# Reading a Minibinder Against an FkbM Family Methyltransferase

## The starting design and how it sat

The target here is an FkbM family methyltransferase from a Desulfobacteraceae bacterium, and the binder is a 77-residue minibinder. Nothing in this talk was made or tested at the bench; the structures and the outcomes alike are computed.

Target: MKKILQKLANRYGYSINRLSNPAVNPFTAMQKLLMGIKEPIILDVGAYHGYISLAFRKMFPMSTIYAFEPFEESFEHLKANTASDPRINAFNFGLSNRNGTQSFHSNTMSGTNSLLATDESGTRTWGKKLLETREIVQAQFKTIDSVVEKMHIPRIDLLKLDVQGAEPLVIEGASEACRRGIIGVIFSEVITQPTYRDQKRLDEVLASFYNNGFDLYNIYYMSLMREGRLRQVDVIFTKAAG

Starting design: RRNRMDDFDVFRLTLTSDDDDDDFSETAYFFVPFDSSDSDSFDDDDFNFSDDEEEELYDFLESLLERARERRRARRR

The starting binder met the target with two strands and a long helix. Its first strand ran along a target strand, with backbone pairing from Val10 to target Leu19, Arg12 to Asn17, Thr14 to Ser15 and Thr16 to Gly13. On the second strand, Phe31 packed against target Phe27, Ala55 and Met59. The helix laid Leu57, Leu61 and Leu65 over a patch that included target Leu5, Leu8 and Tyr12. Charge framed the rest: binder Asp9 paired with target Arg18, and binder Arg67 and Arg71 both reached target Asp162.

Each candidate below changed several residues at once and was compared with the running best.

## L57M, D59V and L64W

Were the binder to take on L57M, D59V and L64W, the predicted result would be a large loss of binding. All three sit on the helix. Leu57 had packed on target Leu5 and Leu8, Asp59 had only grazed Tyr51, and Leu64 had packed on Tyr14 while its backbone hydrogen-bonded to the same residue. The variant's pose was too uncertain to read new contacts from. Perhaps tryptophan was too large for leucine's place at 64, but the replacements were never separated. The starting design remained the running best.

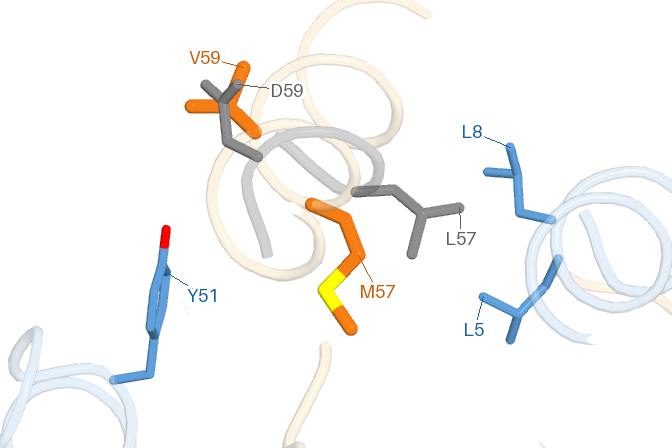
Close-up of L57M and D59V laid onto the earlier design's pose, with the old side chains gray, the new ones orange, and target residues Leu5, Leu8 and Tyr51 blue. In every panel, a dashed line is a polar contact in that particular model; a bond that most other predictions lack is treated as absent in the text.

## D20N, L65K, R67Y and R75H

Following D20N, L65K, R67Y and R75H, this binder was predicted to bind the target far less tightly. In the loop, Asp20 had formed a salt bridge with target Arg226. On the helix, Leu65 had packed on Tyr12, Arg67 had paired with Asp162 and packed on Tyr48, and Arg75 had packed on Thr195 and Tyr196, with a hydrogen bond to the latter. No reliable pose came back. A likely factor is that tyrosine at 67 has no positive charge to offer Asp162. The running best was unchanged.

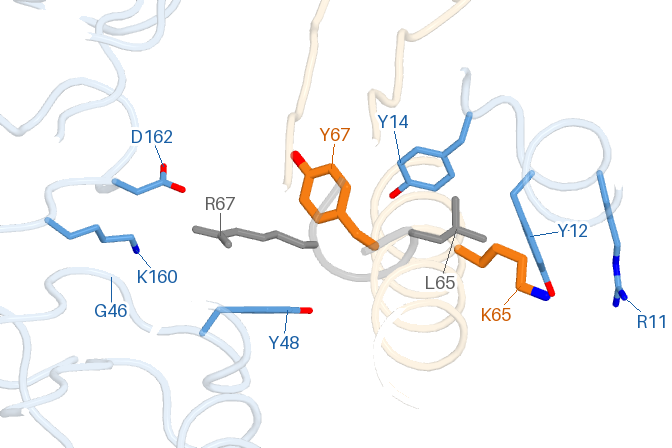
Close-up of R67Y and L65K laid onto the earlier design's pose, with target residues including Tyr12, Tyr48 and Asp162.

## L15Y, L61D and R73N

With L15Y, L61D and R73N in place, the complex was expected to form far less readily. Leu15, on the first strand, had packed on target Tyr14. Leu61, on the helix, had packed on Leu8 and Tyr14, and Arg73, further along, had rested on Asn107. The model could not place the variant with confidence. Aspartate at 61 probably suited this spot poorly, since it brought a charge to a contact with nonpolar Leu8. None of the three was kept.

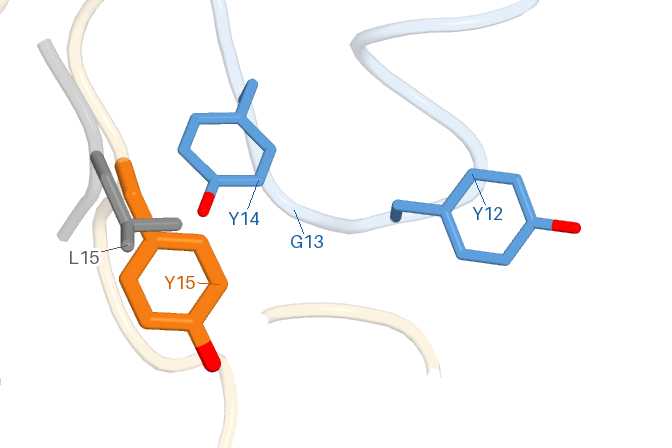
Close-up of L15Y, with target residues Tyr12, Gly13 and Tyr14.

## F8H, F11I, D44N and E70Y

The computed verdict on F8H, F11I, D44N and E70Y was strongly reduced binding. Phe8 and Phe11 are on the first strand: the former had packed on target Lys58, the latter on Met1, Leu5, Ile16 and Arg18. Asp44, in a loop, had no steady partner, and Glu70 on the helix had packed on Tyr48. The new arrangement could not be modelled dependably. One possible reason is that isoleucine lacks the aromatic ring that position 11 had laid against the target. The running best carried on as before.

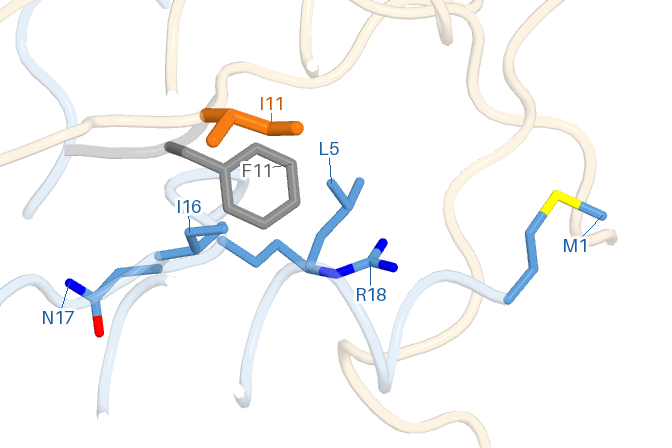
Close-up of F11I, with target residues Met1, Leu5, Ile16, Asn17 and Arg18.

## M5L, S25P and R77Q

Were the binder to take on M5L, S25P and R77Q, the result would be a large predicted loss of binding. Met5, in the leading loop, had packed on target Phe27, Gln31 and Met59. Ser25, on the second strand, had hydrogen-bonded to Ser223 and packed on Arg231. Arg77, at the tail, had sat near the like charge of Arg134. Again there was no trustworthy pose. Proline is often disruptive in a strand, which may have contributed at 25. The starting design still led.

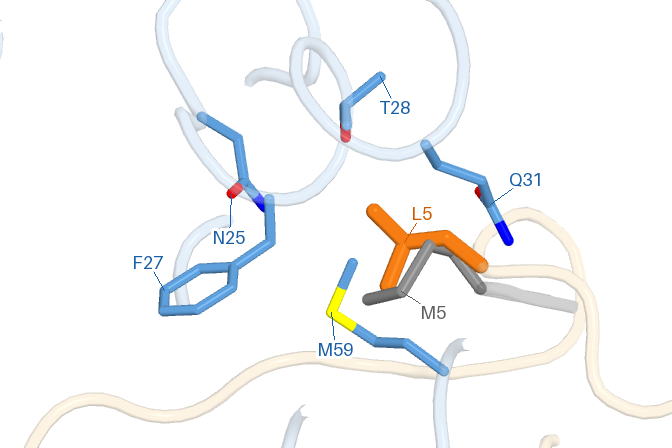
Close-up of M5L, with target residues Asn25, Phe27, Thr28, Gln31 and Met59.

## L13I, R69E, R76K and R77Q

Following L13I, R69E, R76K and R77Q, this binder was predicted to bind the target much more tightly. On the first strand, residue 13 moved its packing from target Tyr14 to Ile16. On the helix, Arg69 had made no steady contact, whereas Glu69 formed a salt bridge with Arg11 and both hydrogen-bonded to and packed on Tyr12. Lys76 made no steady contact, and Gln77 no longer placed a like charge near Arg134.

Elsewhere, Asp23 gained a hydrogen bond to the backbone of Arg226, while Asp20 lost its salt bridge with that residue. The opposite charges of Glu69 and Arg11 offer a plausible reason for the gain, though four replacements arrived together. All four were carried forward in the new running best.

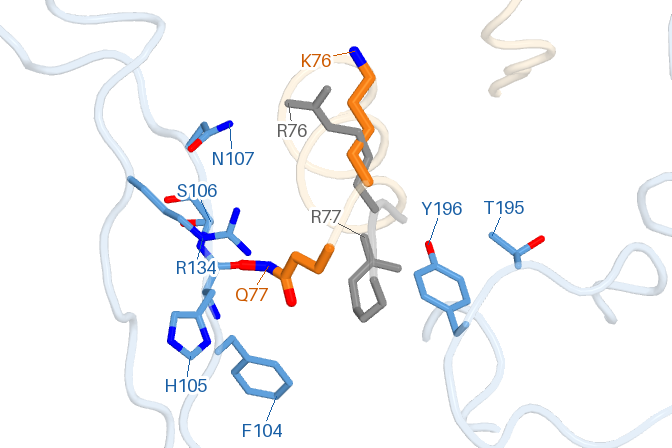
Close-up of R77Q and R76K, with target residues including His105, Asn107, Arg134 and Tyr196.

## D18E, D20P, F31L and R67K

With D18E, D20P, F31L and R67K, the complex was expected to form about as readily as the running best. In the loop, Glu18 kept Asp18's hydrogen bond to the backbone of target Gly13 and added packing on Arg11 and Tyr12. Pro20 grazed Arg226, as Asp20 had. Leu31 held the same three neighbors as Phe31: Phe27, Ala55 and Met59. Lys67 kept its contacts with Tyr48 and paired with Asp162.

Against that, Met5 lost its packing on Phe27 and Met59. The gains and losses may simply have offset each other. The replacements were not carried forward.

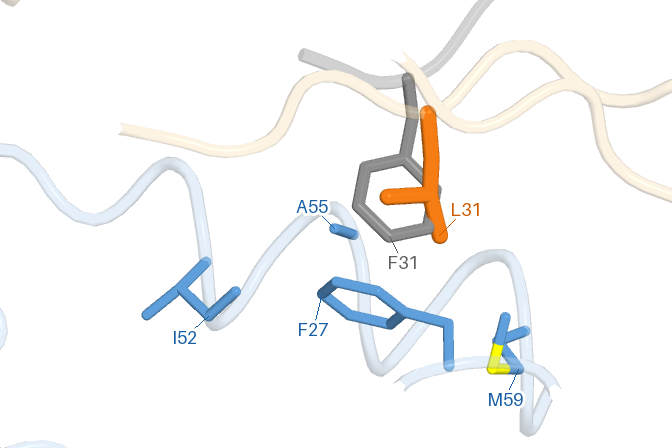
Close-up of F31L, with target residues Phe27, Ile52, Ala55 and Met59.

## N3S, F11L and Y58H

The predicted verdict on N3S, F11L and Y58H was sharply reduced binding. Asn3, in the leading loop, had no steady contact in the running best. Phe11 packed on target Ile16 and Arg18, and Tyr58, on the helix, packed on Met1, Ile4 and Leu5. The variant's pose could not be trusted. Leucine, like the isoleucine tried earlier at 11, lacks an aromatic ring, which may be part of the story. The running best stood.

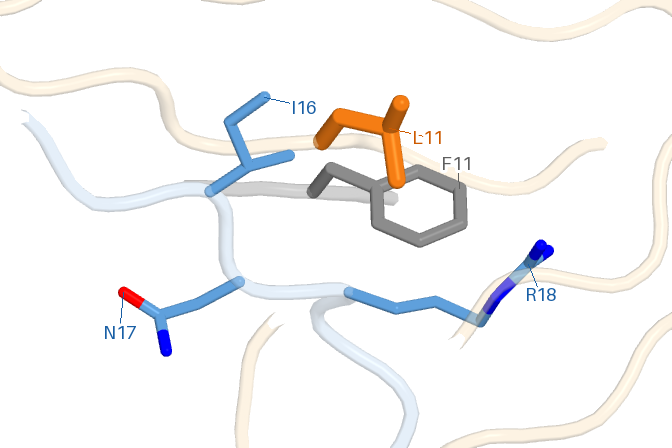
Close-up of F11L, with target residues Ile16, Asn17 and Arg18.

## Y58R, L65Q and E69Q

Were the binder to take on Y58R, L65Q and E69Q, the predicted result would be essentially no change in binding. Yet these helix positions gave up a good deal. Arg58 lost the packing on target Met1, Ile4 and Leu5; Gln65 lost Leu8 and Tyr12 and only grazed Tyr14; and Gln69 lost both the salt bridge with Arg11 and the contacts with Tyr12.

The contacts do not explain why so little changed. They do warn against giving Glu69 too much credit for the earlier gain. The running best was kept.

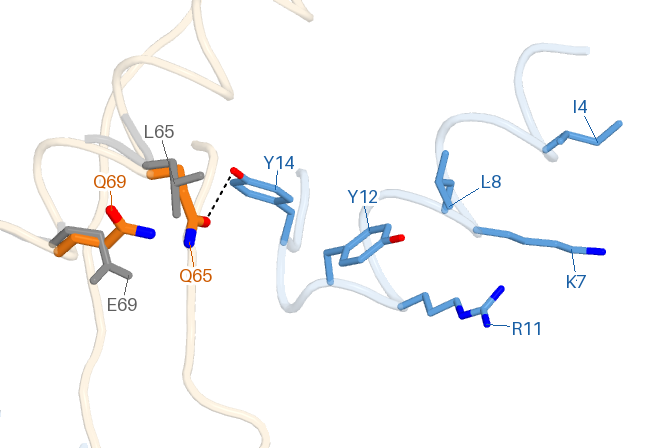
Close-up of L65Q and E69Q, with target residues including Leu8, Arg11, Tyr12 and Tyr14.

## M5W, R12M, F24Q and Y58V

Following M5W, R12M, F24Q and Y58V, this binder was predicted to bind the target far less tightly. Met5 had packed on target Phe27 and Met59. Arg12, on the first strand, had paired through its backbone with Asn17 and packed on Leu19 and Tyr221. Phe24, in a loop, had packed on Tyr12, and Tyr58 on Met1, Ile4 and Leu5. No dependable pose emerged. Replacing Phe24 with polar glutamine probably weakened an aromatic contact with Tyr12, but the four cannot be untangled. Nothing was carried over.

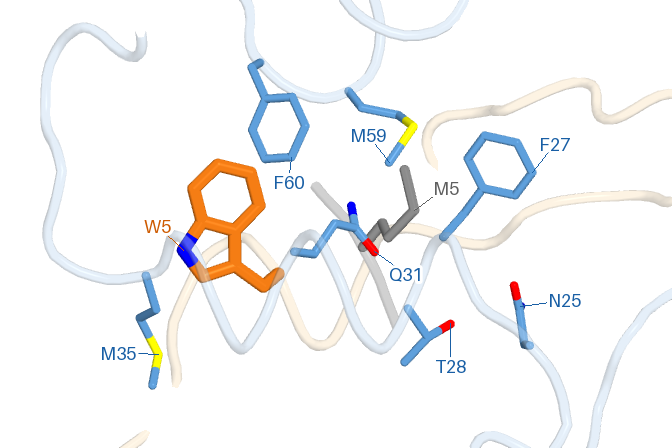
Close-up of M5W, with target residues including Phe27, Gln31, Met35 and Met59.

## M5R, D20I and S25D

With M5R, D20I and S25D, the complex was expected to form far less readily. Met5 again began on target Phe27 and Met59, Asp20 barely reached Arg226 from its loop, and Ser25 packed on Arg231 from the second strand. The modelled placement was unreliable. Arginine at 5 would have brought a charge toward two nonpolar side chains, a reasonable suspect but not an isolated one. The running best stayed in place.

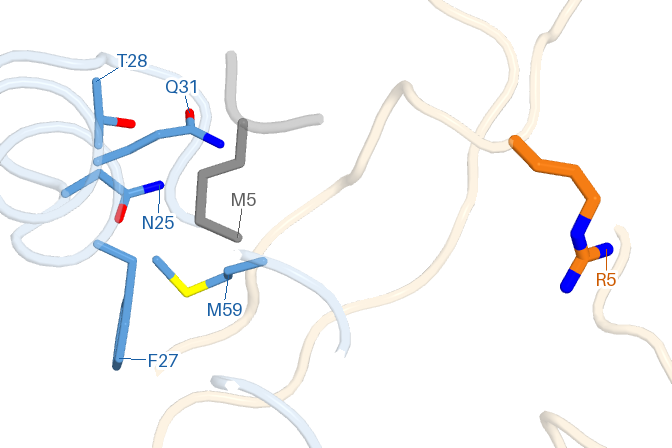
Close-up of M5R laid onto the earlier design's pose, with target residues Asn25, Phe27, Thr28, Gln31 and Met59.

## F31Y, Y58K and L61M

The computed verdict on F31Y, Y58K and L61M was strongly reduced binding. Phe31, on the second strand, had packed on target Phe27, Ala55 and Met59. On the helix, Tyr58 had covered Met1, Ile4 and Leu5, and Leu61 had packed on Leu8. No confident arrangement followed. Tyrosine at 31 may have been costly because it adds a polar hydroxyl to a nonpolar setting. The running best was not replaced.

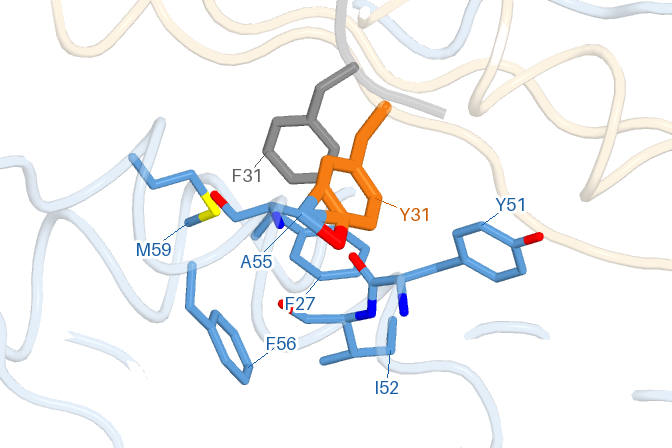
Close-up of F31Y, with target residues including Phe27, Ala55, Phe56 and Met59.

## F31Y, D44L, L61I and E69K

Were the binder to take on F31Y, D44L, L61I and E69K, the result would be a large predicted loss of binding. Phe31 and Leu61 started from the contacts just described. In the running best, loop residue Asp44 formed a salt bridge with target Arg18, and Glu69 paired with Arg11. The variant could not be placed with any certainty. Lysine at 69 would have set like charge against Arg11, a plausible contributor among four. The running best held.

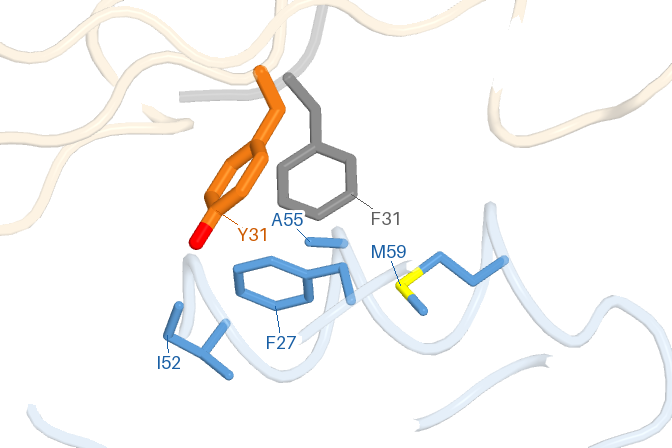
Close-up of F31Y, with target residues Phe27, Ile52, Ala55 and Met59.

## D20E, F60V and S63I

Following D20E, F60V and S63I, this binder was predicted to bind the target less tightly, a plain loss. This time the pose could be read, and it had shifted. Glu20 still only grazed target Arg226. On the helix, Val60 lost Phe60's packing on Tyr51, while Ile63 kept Tyr51 but lost Ser63's hydrogen bond to His49. Arg71 also lost its salt bridge with Asp162.

Isoleucine's side chain cannot form hydrogen bonds, which probably accounts for the lost bond to His49. The running best was retained.

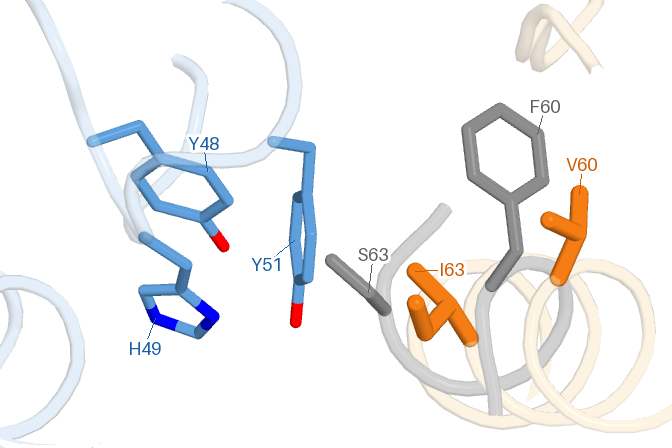
Close-up of S63I and F60V, with target residues Tyr48, His49 and Tyr51.

## R12T, L15E, E62K and R73Q

With R12T, L15E, E62K and R73Q, the complex was expected to form far less readily. On the first strand, Arg12 had packed on target Leu19 and Tyr221, and Leu15 on Leu8 and Tyr12. On the helix, Glu62 had lightly touched Ile4 and Lys7, and Arg73 had packed on Thr108. The pose was not dependable. Glutamate at 15 likely fitted badly, as a charge in place of a nonpolar side chain beside Leu8. The running best continued unchanged.

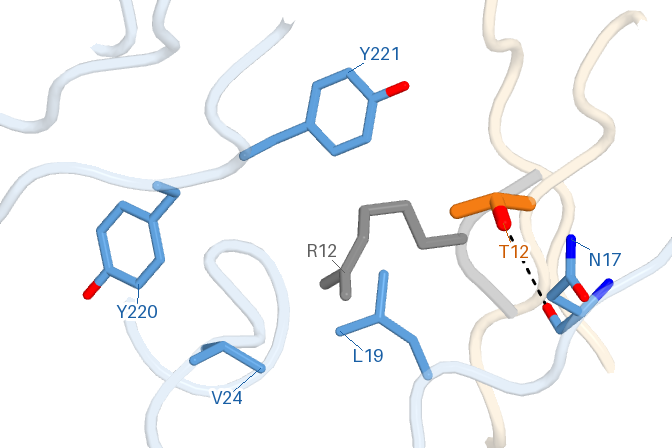
Close-up of R12T, with target residues including Asn17, Leu19, Val24 and Tyr221.

## F11Y, F31L and R73Y

The predicted verdict on F11Y, F31L and R73Y was improved binding, by a clear margin. On the first strand, Tyr11 kept Phe11's packing on target Ile16 and Arg18. On the second, Leu31 kept Phe27, Ala55 and Met59. The helix changed most: Arg73 had packed on Thr108, while Tyr73 packed on Asn107, Met109 and Leu131.

Tyrosine's aromatic ring, able to pack on nonpolar side chains, may explain part of the gain, though no variant isolated it. All three replacements were carried forward.

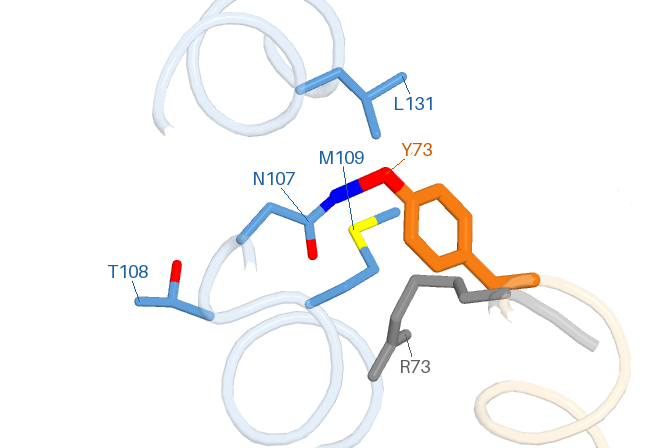
Close-up of R73Y, with target residues Asn107, Thr108, Met109 and Leu131.

## The design that stood at the end

That last candidate was the best overall, and it was predicted to bind far better than the starting design. It differed from the start by F11Y, L13I, F31L, R69E, R73Y, R76K and R77Q.

Final design: RRNRMDDFDVYRITLTSDDDDDDFSETAYFLVPFDSSDSDSFDDDDFNFSDDEEEELYDFLESLLERAEERRYARKQ

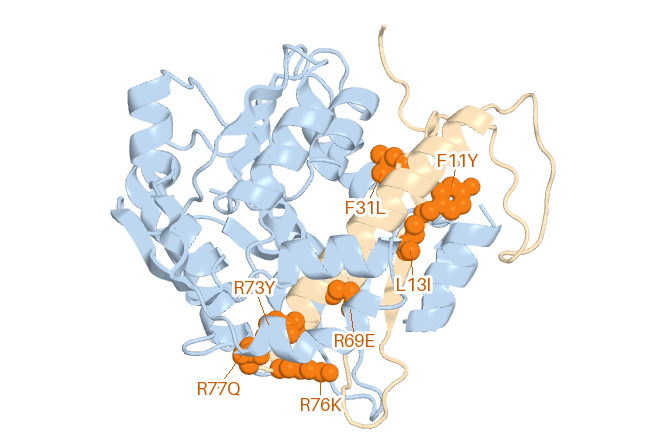
The whole final complex, with the target pale blue, the binder pale orange, and the side chains that differ from the start shown as orange spheres.

## What this target wants from a binder

The predictions favor a first strand that pairs with target residues Gly13 to Leu19, with an aromatic side chain at 11. Phenylalanine and tyrosine both served there, while isoleucine and leucine appeared only in candidates that fell far behind. At 31, leucine was tolerated twice beside Phe27, Ala55 and Met59, whereas tyrosine appeared in two large losses.

On the helix, leucine at 61 is the safe choice over Leu8, since aspartate, methionine and isoleucine all came with large losses. Phe60 and Ser63 look worth keeping for Tyr51 and His49. A positive charge at 67 suits Asp162, and lysine did as well as arginine. Tyrosine at 73 is favored over the nonpolar Met109 and Leu131.

Glutamate at 69 matches Arg11, but glutamine cost nothing noticeable in its one candidate, so the salt bridge may be helpful rather than essential. Position 58 is similarly open: arginine was tolerated there, while histidine, valine and lysine came with large losses.

What to avoid, on these predictions, is charge against the nonpolar patches and lysine facing Arg11. Most replacements travelled in groups, so these remain leanings, best checked one change at a time.